Nineteen mutants of a nanobody against a nucleotidyltransferase domain

The target is a nucleotidyltransferase domain-containing protein from an uncultured *Adlercreutzia* species, and the binder is a nanobody. Both chains are numbered sequentially from the first residue shown.

Target sequence: MIDAITDAVPTDSIYIFGSYARREERPSSDVDIMVVTENDDERPIRYATTASTSISRLMYDAGLDYDLLARFRDDYQDRKTRRTTVDYAIANEGVKIYG
Starting nanobody, the first reference: QVQLQESGGGLVQAGGSLRLSCAASGNISGILTTGWYRQAPGKERELVASISILGRTNYADSVKGRFTISRDNAKNTVYLQMNSLKPEDTAVYYCAAATYPLRPDRAPNPALYKYWGQGTQVTVSS

The two are predicted to dock like this:
Amino acid sequence: MIDAITDAVPTDSIYIFGSYARREERPSSDVDIMVVTENDDERPIRYATTASTSISRLMYDAGLDYDLLARFRDDYQDRKTRRTTVDYAIANEGVKIYG
Amino acid sequence: QVQLQESGGGLVQAGGSLRLSCAASGNISGILTTGWYRQAPGKERELVASISILGRTNYADSVKGRFTISRDNAKNTVYLQMNSLKPEDTAVYYCAAATYPLRPDRAPNPALYKYWGQGTQVTVSS
């Protein structure tokens, strides 16, 4: 999982968040993934799509449903201080698995 | 590449305890799940316990309450504390590592473990 993402997009850090990070996951739960990318002129949705595609076979073979978000490093650092954002939730309960 | 090195196996009397260690080296940043498997002669390899980087643990029913899996991130080592050992626990114990999180509802498919150790013998005499 991590190697596929880091090979596909300019990765600063990776977090798992949501029910898997809280150890409350159920069989129907998605693995919620945040990929913090290096800043550039690309759109974050393109990086989210590229990173998501890079792991799709591995996650399918493992029988894991997942949801993947991407954020530029500077945007993540700003948004994680705002209590109404997913980035705030990730900063408080997420598990950093890379970076 | 990742190398897994098991240690701590041996001969012990029934009711005794052993602690197995699985030390990981190489490019370990891709490991999300570590498991202990065992294989007795003439039997299929079976899951004993697994632990994810997120702290989720899973145990075979046959070892629940007797075995404890744990991880020391500073040493890149996963432990299996085996208490109240029975002759039925006699097997070769293998450490294995996967590049994905654990499912909560089943043992991971052993074919999806990318890295395996060489095994350590555990023998429980009556």

Every structure and every effect on binding described here was computed, and none was measured in the laboratory.

The first mutant tested R56->Y in CDR2. Were the binder to carry R56->Y, its affinity for the target was predicted to fall sharply. In the reference, the binder's R56 formed a salt bridge with the target's E25, in a loop. Y56 could not be placed reliably against the target. Tyrosine is bulky and uncharged, so the loss of the charge pair probably contributed. The starting design remained the reference.

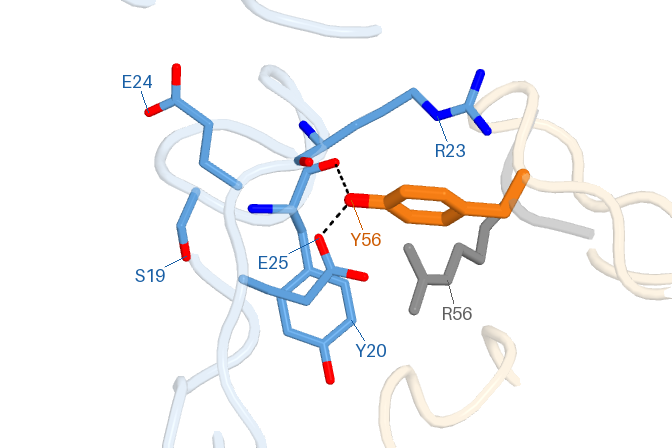
Close-up of R56->Y with the target's R23, E24 and E25, the old side chain in gray, the new one in orange and the target's residues in blue. Only one of the repeated predictions is pictured each time, with dashes for its possible hydrogen bonds; the discussion ignores those that don't recur across predictions.

The second mutant changed CDR3. Carrying Y100->L, the binder was predicted to attach to the target much more firmly. The binder's Y100 had lain against the target's A62 and L64; L100 instead met L58, on a helix. A smaller, purely hydrophobic side chain probably suited this greasy surface better than an aromatic ring with a polar hydroxyl. Nearby, the binder's P101 gained contact with the target's I16, while R103 exchanged G63 and L64 for Y20. The mutant became the reference.

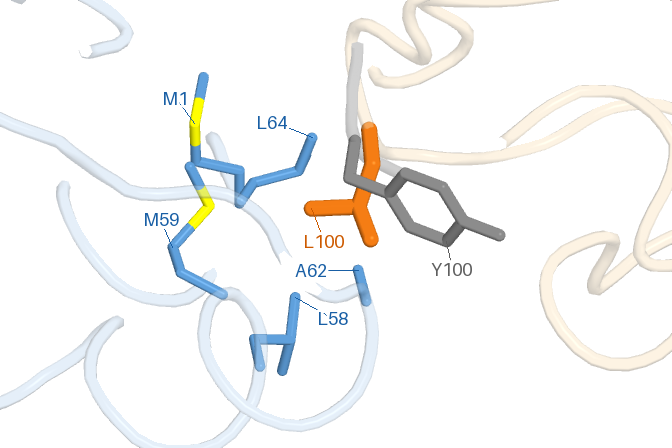
Close-up of Y100->L with the target's L58, A62 and L64.

The third mutant combined two CDR3 mutations. Note: T99->D with R103->S was expected to strengthen the complex with the target. D99 kept the backbone-to-backbone hydrogen bond with the target's M1 and added contact with L58. R103 had touched the target's Y20, E25 and P27, and its side chain had hydrogen-bonded to the backbone of P27 and G63; the shorter S103 kept only Y20 and E25. Meanwhile, the binder's R106 gained a side-chain hydrogen bond to the backbone of G63, perhaps because the smaller serine left it more room. The two mutations were not separated, so neither can claim the gain. Both were carried forward.

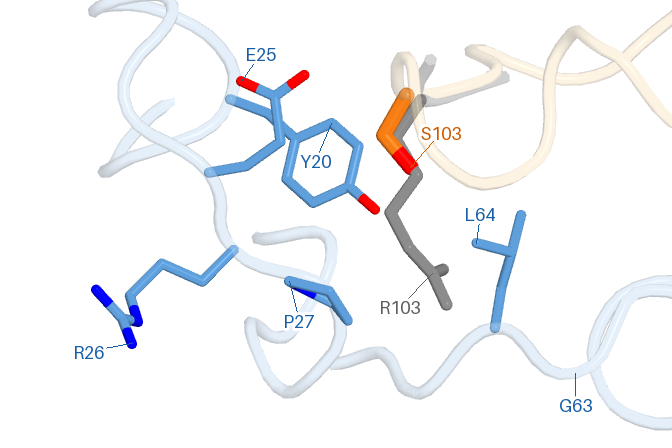
Close-up of R103->S with the target's Y20, E25, P27 and G63.

Next came a mutant altered in CDR1 and CDR3. Should the binder carry S29->R and P101->A, its affinity for the target was predicted to fall sharply. S29 had only grazed the target's I2 and D3, whereas P101 had rested on M1 and I16. Neither new residue could be placed with confidence. Alanine offers less hydrophobic surface than proline, a plausible part of the loss, but the pair leaves the blame unassigned. The reference stood.

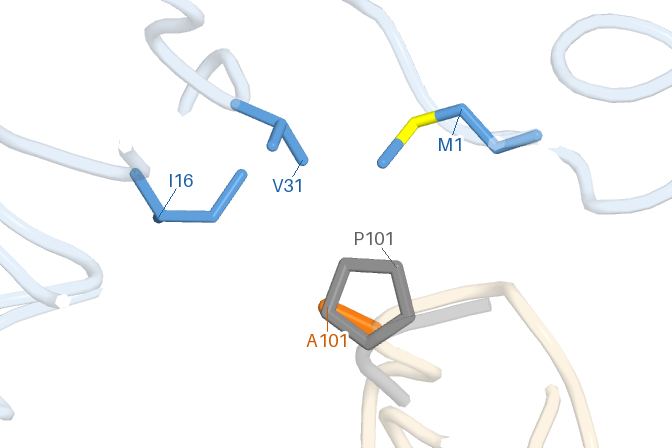
Close-up of P101->A with the target's M1, I16 and V31.

The fifth mutant paired a CDR2 mutation with one in CDR3. Carrying L54->I and D105->E, the binder was predicted to attach to the target far less firmly. I54 kept the target's Y20 and V95 and the hydrogen bond from its own backbone to R23, but lost I16. E105 still touched P27, as D105 had. Both swaps were chemically conservative, and the one lost contact hardly explains so large a drop. The reference was unchanged.

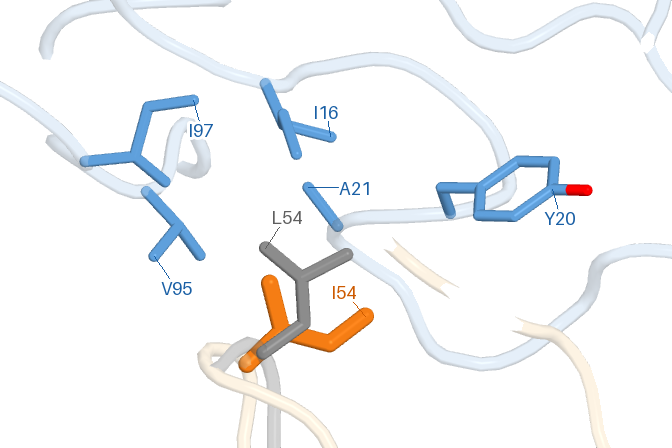
Close-up of L54->I with the target's I16, Y20 and V95.

The sixth mutant altered two CDR3 positions. Note: P101->R with L112->I was expected to weaken the complex with the target greatly. P101 had sat against the target's M1 and I16, and L112 against A62, on a helix. Neither replacement had a dependable position in the model. A long, charged arginine probably fitted poorly beside hydrophobic M1 and I16, though the contribution of L112->I cannot be separated. The reference was kept.

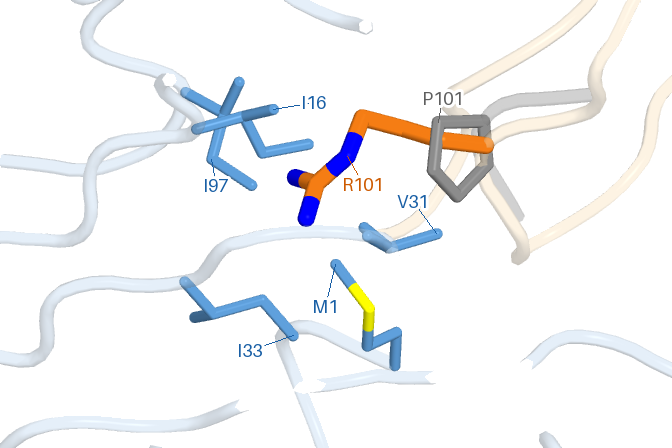
Close-up of P101->R, laid onto the earlier design's pose, with the target's M1, I16 and V31.

The seventh mutant carried one CDR3 mutation. Should the binder carry R106->S, its affinity for the target was predicted to fall sharply. The side chain of R106 had hydrogen-bonded to the backbone of the target's A62 and G63 and covered L64. S106 only grazed A62 and L64, probably because it was too short to replace those interactions. Contacts also disappeared elsewhere: the binder's N27 lost D3, I53 lost I97, and S103 lost E25. The reference still carried R106.

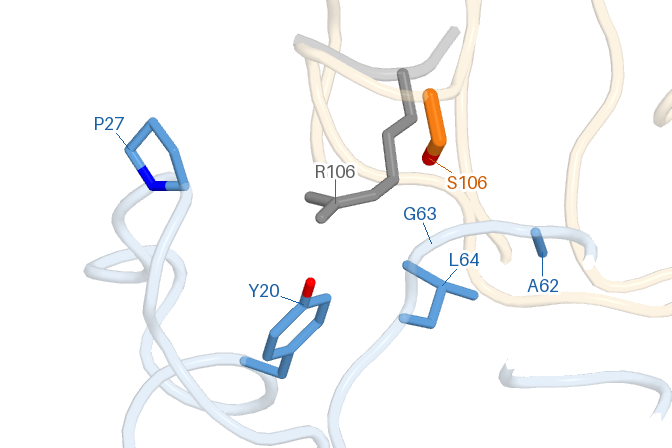
Close-up of R106->S with the target's A62, G63 and L64.

The same arginine changed again, this time with a CDR2 partner. Carrying I53->L and R106->N, the binder was predicted to attach to the target far less firmly. L53 still touched the target's I97, a strand residue, just as I53 had. N106 made only slight contact with A62, G63 and L64 and lost arginine's hydrogen bonds. Asparagine is polar but much shorter, so reach was probably part of the problem; the share due to I53->L is unknown. The reference remained in place.

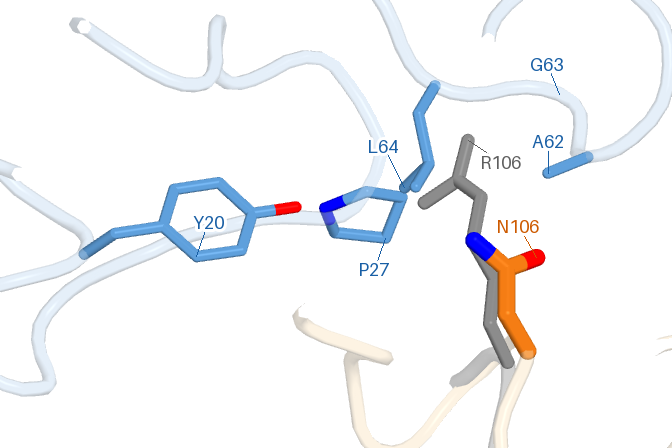
Close-up of R106->N with the target's A62, G63 and L64.

The ninth mutant changed two CDR3 residues. Note: D105->N with L112->Y was expected to weaken the complex with the target greatly. D105 had touched the target's P27, but N105 hardly reached it. Y112 retained L112's contact with A62. The binder's P101 lost M1 and S103 lost Y20, so the disturbance extended beyond the mutated positions. The added bulk of tyrosine may have contributed, but the pair does not show which mutation mattered more. The reference did not change.

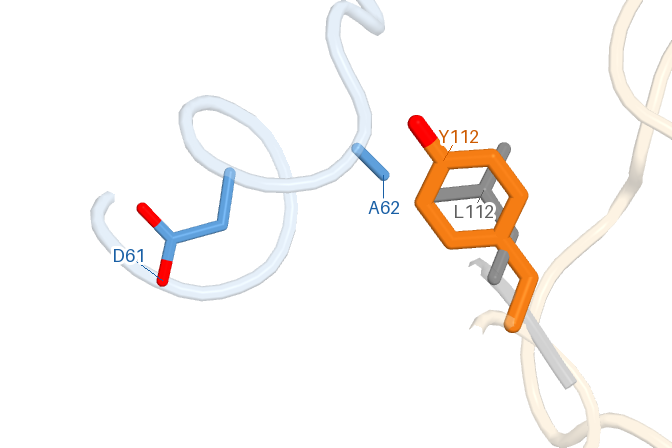
Close-up of L112->Y with the target's D61 and A62.

The tenth mutant joined a CDR2 mutation to one in CDR3. Should the binder carry G55->Q and R106->H, its affinity for the target was predicted to hold about steady. Q55 touched the target's R23 and hydrogen-bonded to it through its own backbone, while the binder's L54 and R56 lost their hydrogen bonds to that residue. H106 kept a side-chain hydrogen bond to the backbone of G63 and contact with L64, but lost the bond to A62. These gains and losses may have offset one another. With no clear advantage, the mutant was not adopted.

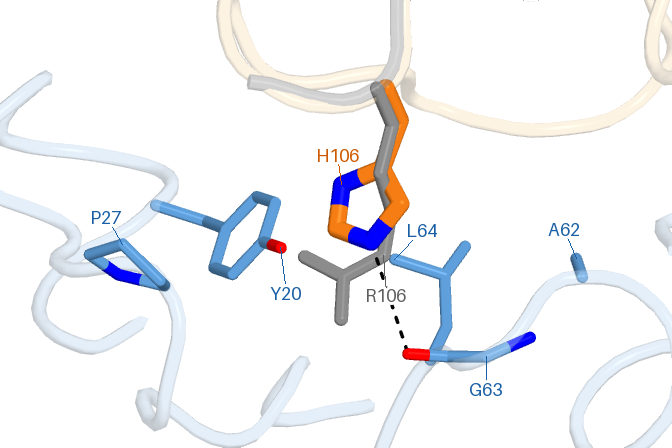
Close-up of R106->H with the target's A62, G63 and L64.

The eleventh mutant returned to CDR2. Carrying R56->K, the binder was predicted to attach to the target less firmly. In the reference, R56 paired with the target's E25, lay against R23 and used its side chain to hydrogen-bond to R23's backbone. K56 only brushed R23 and E25. Lysine preserves the positive charge, so charge alone was evidently not enough in the model; arginine's larger, flatter head group probably suited the site better. R56 stayed in the reference.

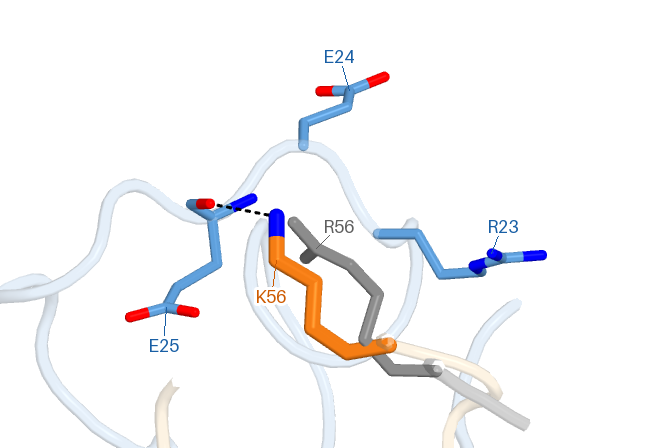
Close-up of R56->K with the target's R23, E24 and E25.

The next mutant emptied that CDR2 position and lengthened a CDR3 side chain. Note: R56->G with D99->E was expected to weaken the complex with the target. G56 lost the salt bridge to the target's E25 and merely grazed R23. E99 kept the backbone pairing with M1 but lost L58 and brought its negative charge near D3, which also carries one. Loss of one charge pair and repulsion at another site could both have contributed; their shares are unknown. The reference was retained.

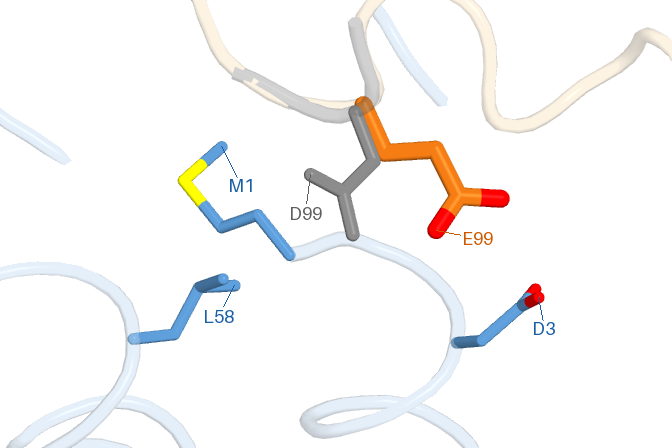
Close-up of D99->E with the target's M1, D3 and L58.

The thirteenth mutant restored an earlier CDR3 residue in the newer background. Should the binder carry L100->Y, its affinity for the target was predicted to fall sharply. L100 had rested on the target's L58 and L64, both hydrophobic. Y100 could not be positioned reliably. As in the earlier exchange, the compact, nonpolar side chain appeared to suit this patch better than the larger, more polar tyrosine. L100 was retained.

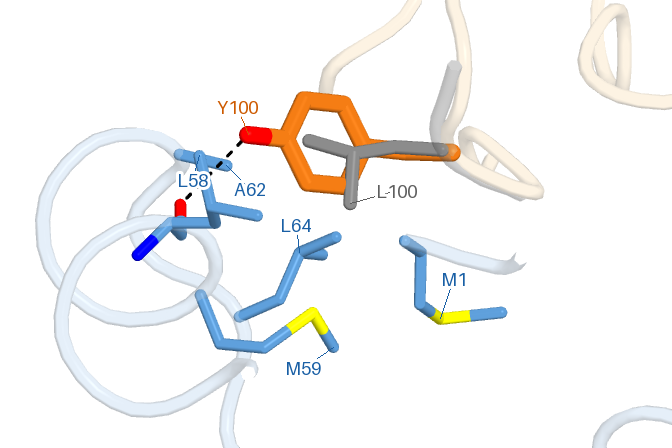
Close-up of L100->Y with the target's L58, A62 and L64.

The fourteenth mutant changed two CDR1 residues. Carrying S29->N and L32->F, the binder was predicted to attach to the target far less firmly. N29, like S29, only skimmed the target's I2 and D3. F32 kept M1 and I97 but exchanged I2 for I16. In CDR3, the binder's P101 moved from I16 to Y20, and S103 lost Y20. The larger aromatic ring may have crowded its neighbors, though the paired mutations prevent a firm assignment. The reference held its place.

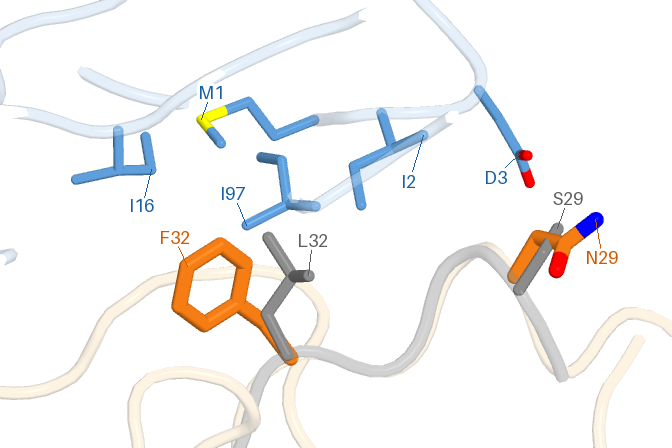
Close-up of S29->N and L32->F with the target's M1, I2, I16 and I97.

The fifteenth mutant carried a single CDR2 mutation. Note: R56->M was expected to weaken the complex with the target greatly. M56 shifted to the target's Y20 and lost R56's contacts with R23 and E25, including the salt bridge. The binder's S103 also lost E25. Methionine is long but uncharged, so it could not replace the charge pair, a likely reason for the decline. The mutant was set aside.

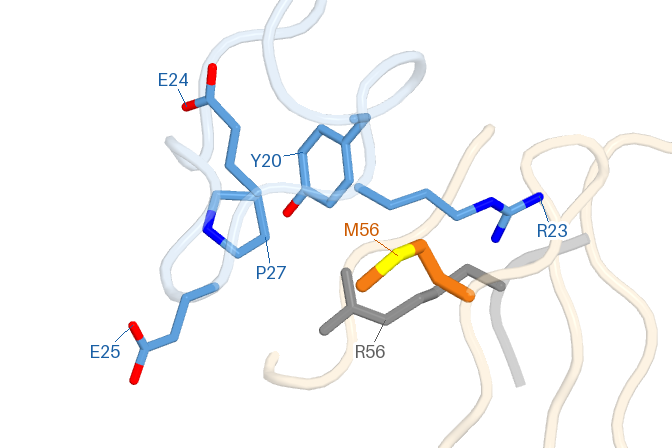
Close-up of R56->M with the target's Y20, R23 and E25.

The sixteenth mutant combined changes in CDR2 and CDR3. Should the binder carry L54->T and D99->F, its affinity for the target was predicted to rise. T54 lost the target's I16 but gained A21 and a side-chain hydrogen bond to the backbone of Y20; it kept Y20, V95 and its own backbone's bond to R23. F99 retained the backbone pairing with M1 but lost L58. The binder's R56 gained a side-chain hydrogen bond to E25's backbone, and P104 regained contact with E25. Threonine's added polar interaction may have helped, but the two mutations were never separated. Both entered the new reference.

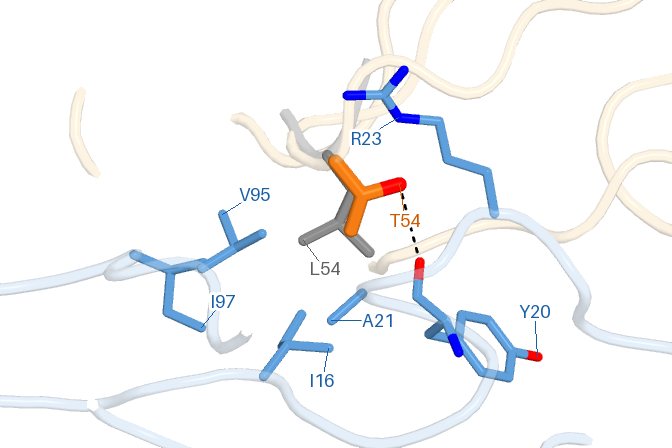
Close-up of L54->T with the target's I16, Y20, A21, R23 and V95.

The seventeenth mutant altered two CDR3 residues. Carrying P101->E and D105->Y, the binder was predicted to attach to the target far less firmly. P101 had rested on the target's M1, I16 and V31, and D105 on P27. Neither replacement settled into a trustworthy position. Placing a charged glutamate beside that hydrophobic group was probably unfavorable, although D105->Y may also have contributed. The reference was unchanged.

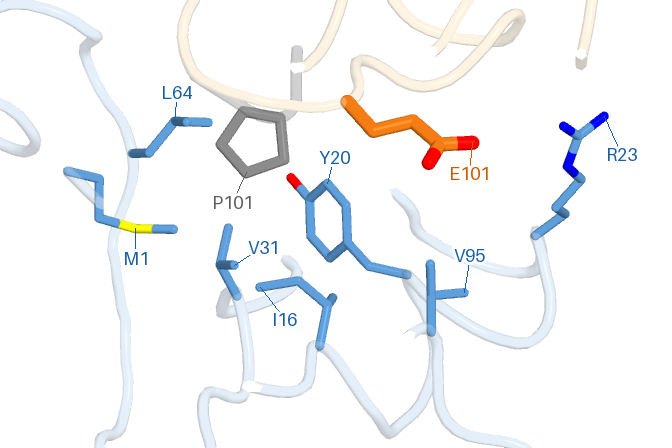
Close-up of P101->E with the target's M1, I16 and V31.

The eighteenth mutant changed CDR2 and CDR3. Note: I53->Q with P104->N was expected to weaken the complex with the target greatly. Q53 still touched the target's I97, but N104 lost P104's contact with E25. The binder's T54 also lost A21, and R56 lost its hydrogen bond to E25's backbone. A polar glutamine beside hydrophobic I97 was probably a poor match, but its effect cannot be separated from that of P104->N. The reference was kept.

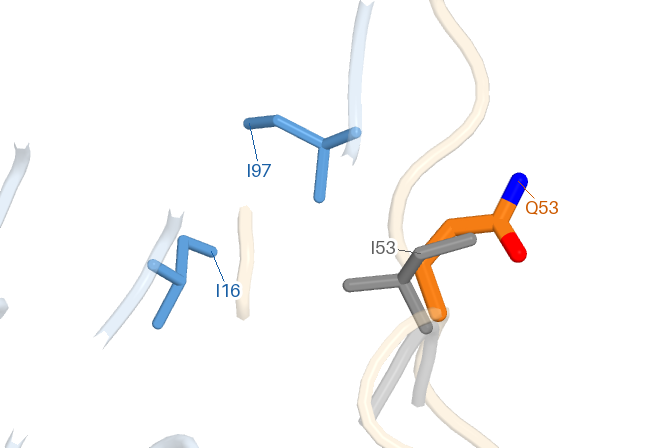
Close-up of I53->Q with the target's I16 and I97.

The nineteenth mutant changed P104 alone. Should the binder carry P104->K, its affinity for the target was predicted to fall sharply. K104 made no lasting contact with the target, despite carrying a charge opposite to that of E25. The binder's T54 lost A21 and its hydrogen bond to Y20's backbone, and R56 lost contact with R23. Proline's compact, rigid shape may have mattered here, since opposite charge did not compensate for its loss. P104 stayed.

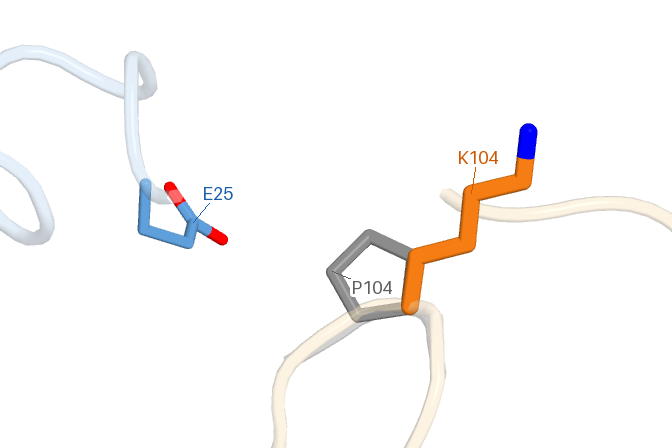
Close-up of P104->K with the target's E25.

The last reference, and the best design overall, was therefore the mutant carrying L54->T, T99->F, Y100->L and R103->S relative to the starting nanobody. Its affinity for the target was predicted to be far higher than the starting design's.

Final nanobody: QVQLQESGGGLVQAGGSLRLSCAASGNISGILTTGWYRQAPGKERELVASISITGRTNYADSVKGRFTISRDNAKNTVYLQMNSLKPEDTAVYYCAAAFLPLSPDRAPNPALYKYWGQGTQVTVSS

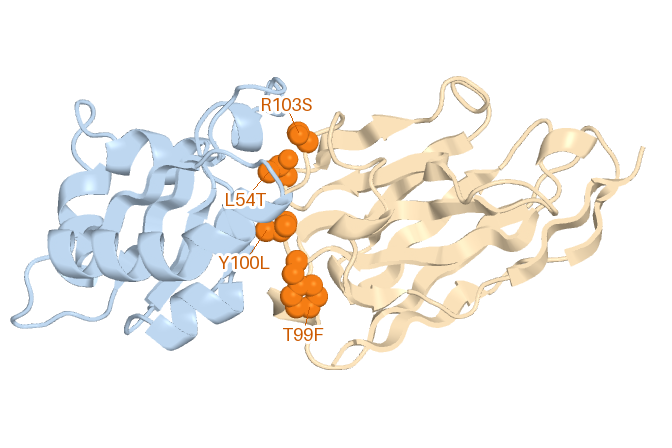
The whole final complex, with the target in pale blue, the binder in pale orange and the side chains that differ from the start as orange spheres.

What this target wants, according to the predictions, is a binder that matches its hydrophobic patches and also holds its charged loop. The clearest lesson concerns position 100 in CDR3: leucine was favored over tyrosine in both directions of exchange, against the target's L58 and L64. Position 56 in CDR2 favored arginine, which reached R23 and E25; tyrosine, lysine and methionine each lost ground alone, as did glycine in a pair.

In CDR3, position 106 favored a side chain able to reach the backbone around A62 and G63. Arginine did so, serine alone was much worse, and histidine held steady only alongside G55->Q. P104 was also favored, with lysine a poor substitute. At position 101, proline suited M1, I16 and V31; alanine, arginine and glutamate all accompanied large losses, but always with a second mutation.

Other lessons are less certain. Leucine at 32 and 112, isoleucine at 53 and aspartate at 105 are sensible choices to keep, although their replacements were tested only in pairs. Threonine at 54 and phenylalanine at 99 arrived together, as had serine at 103 with an earlier aspartate at 99, so their separate merits remain open. The predictions favor avoiding charge beside the M1 and I16 patch, short side chains at 106, and the loss of arginine at 56. They also warn that keeping a contact is not enough: several mutants kept most of theirs and still fared much worse.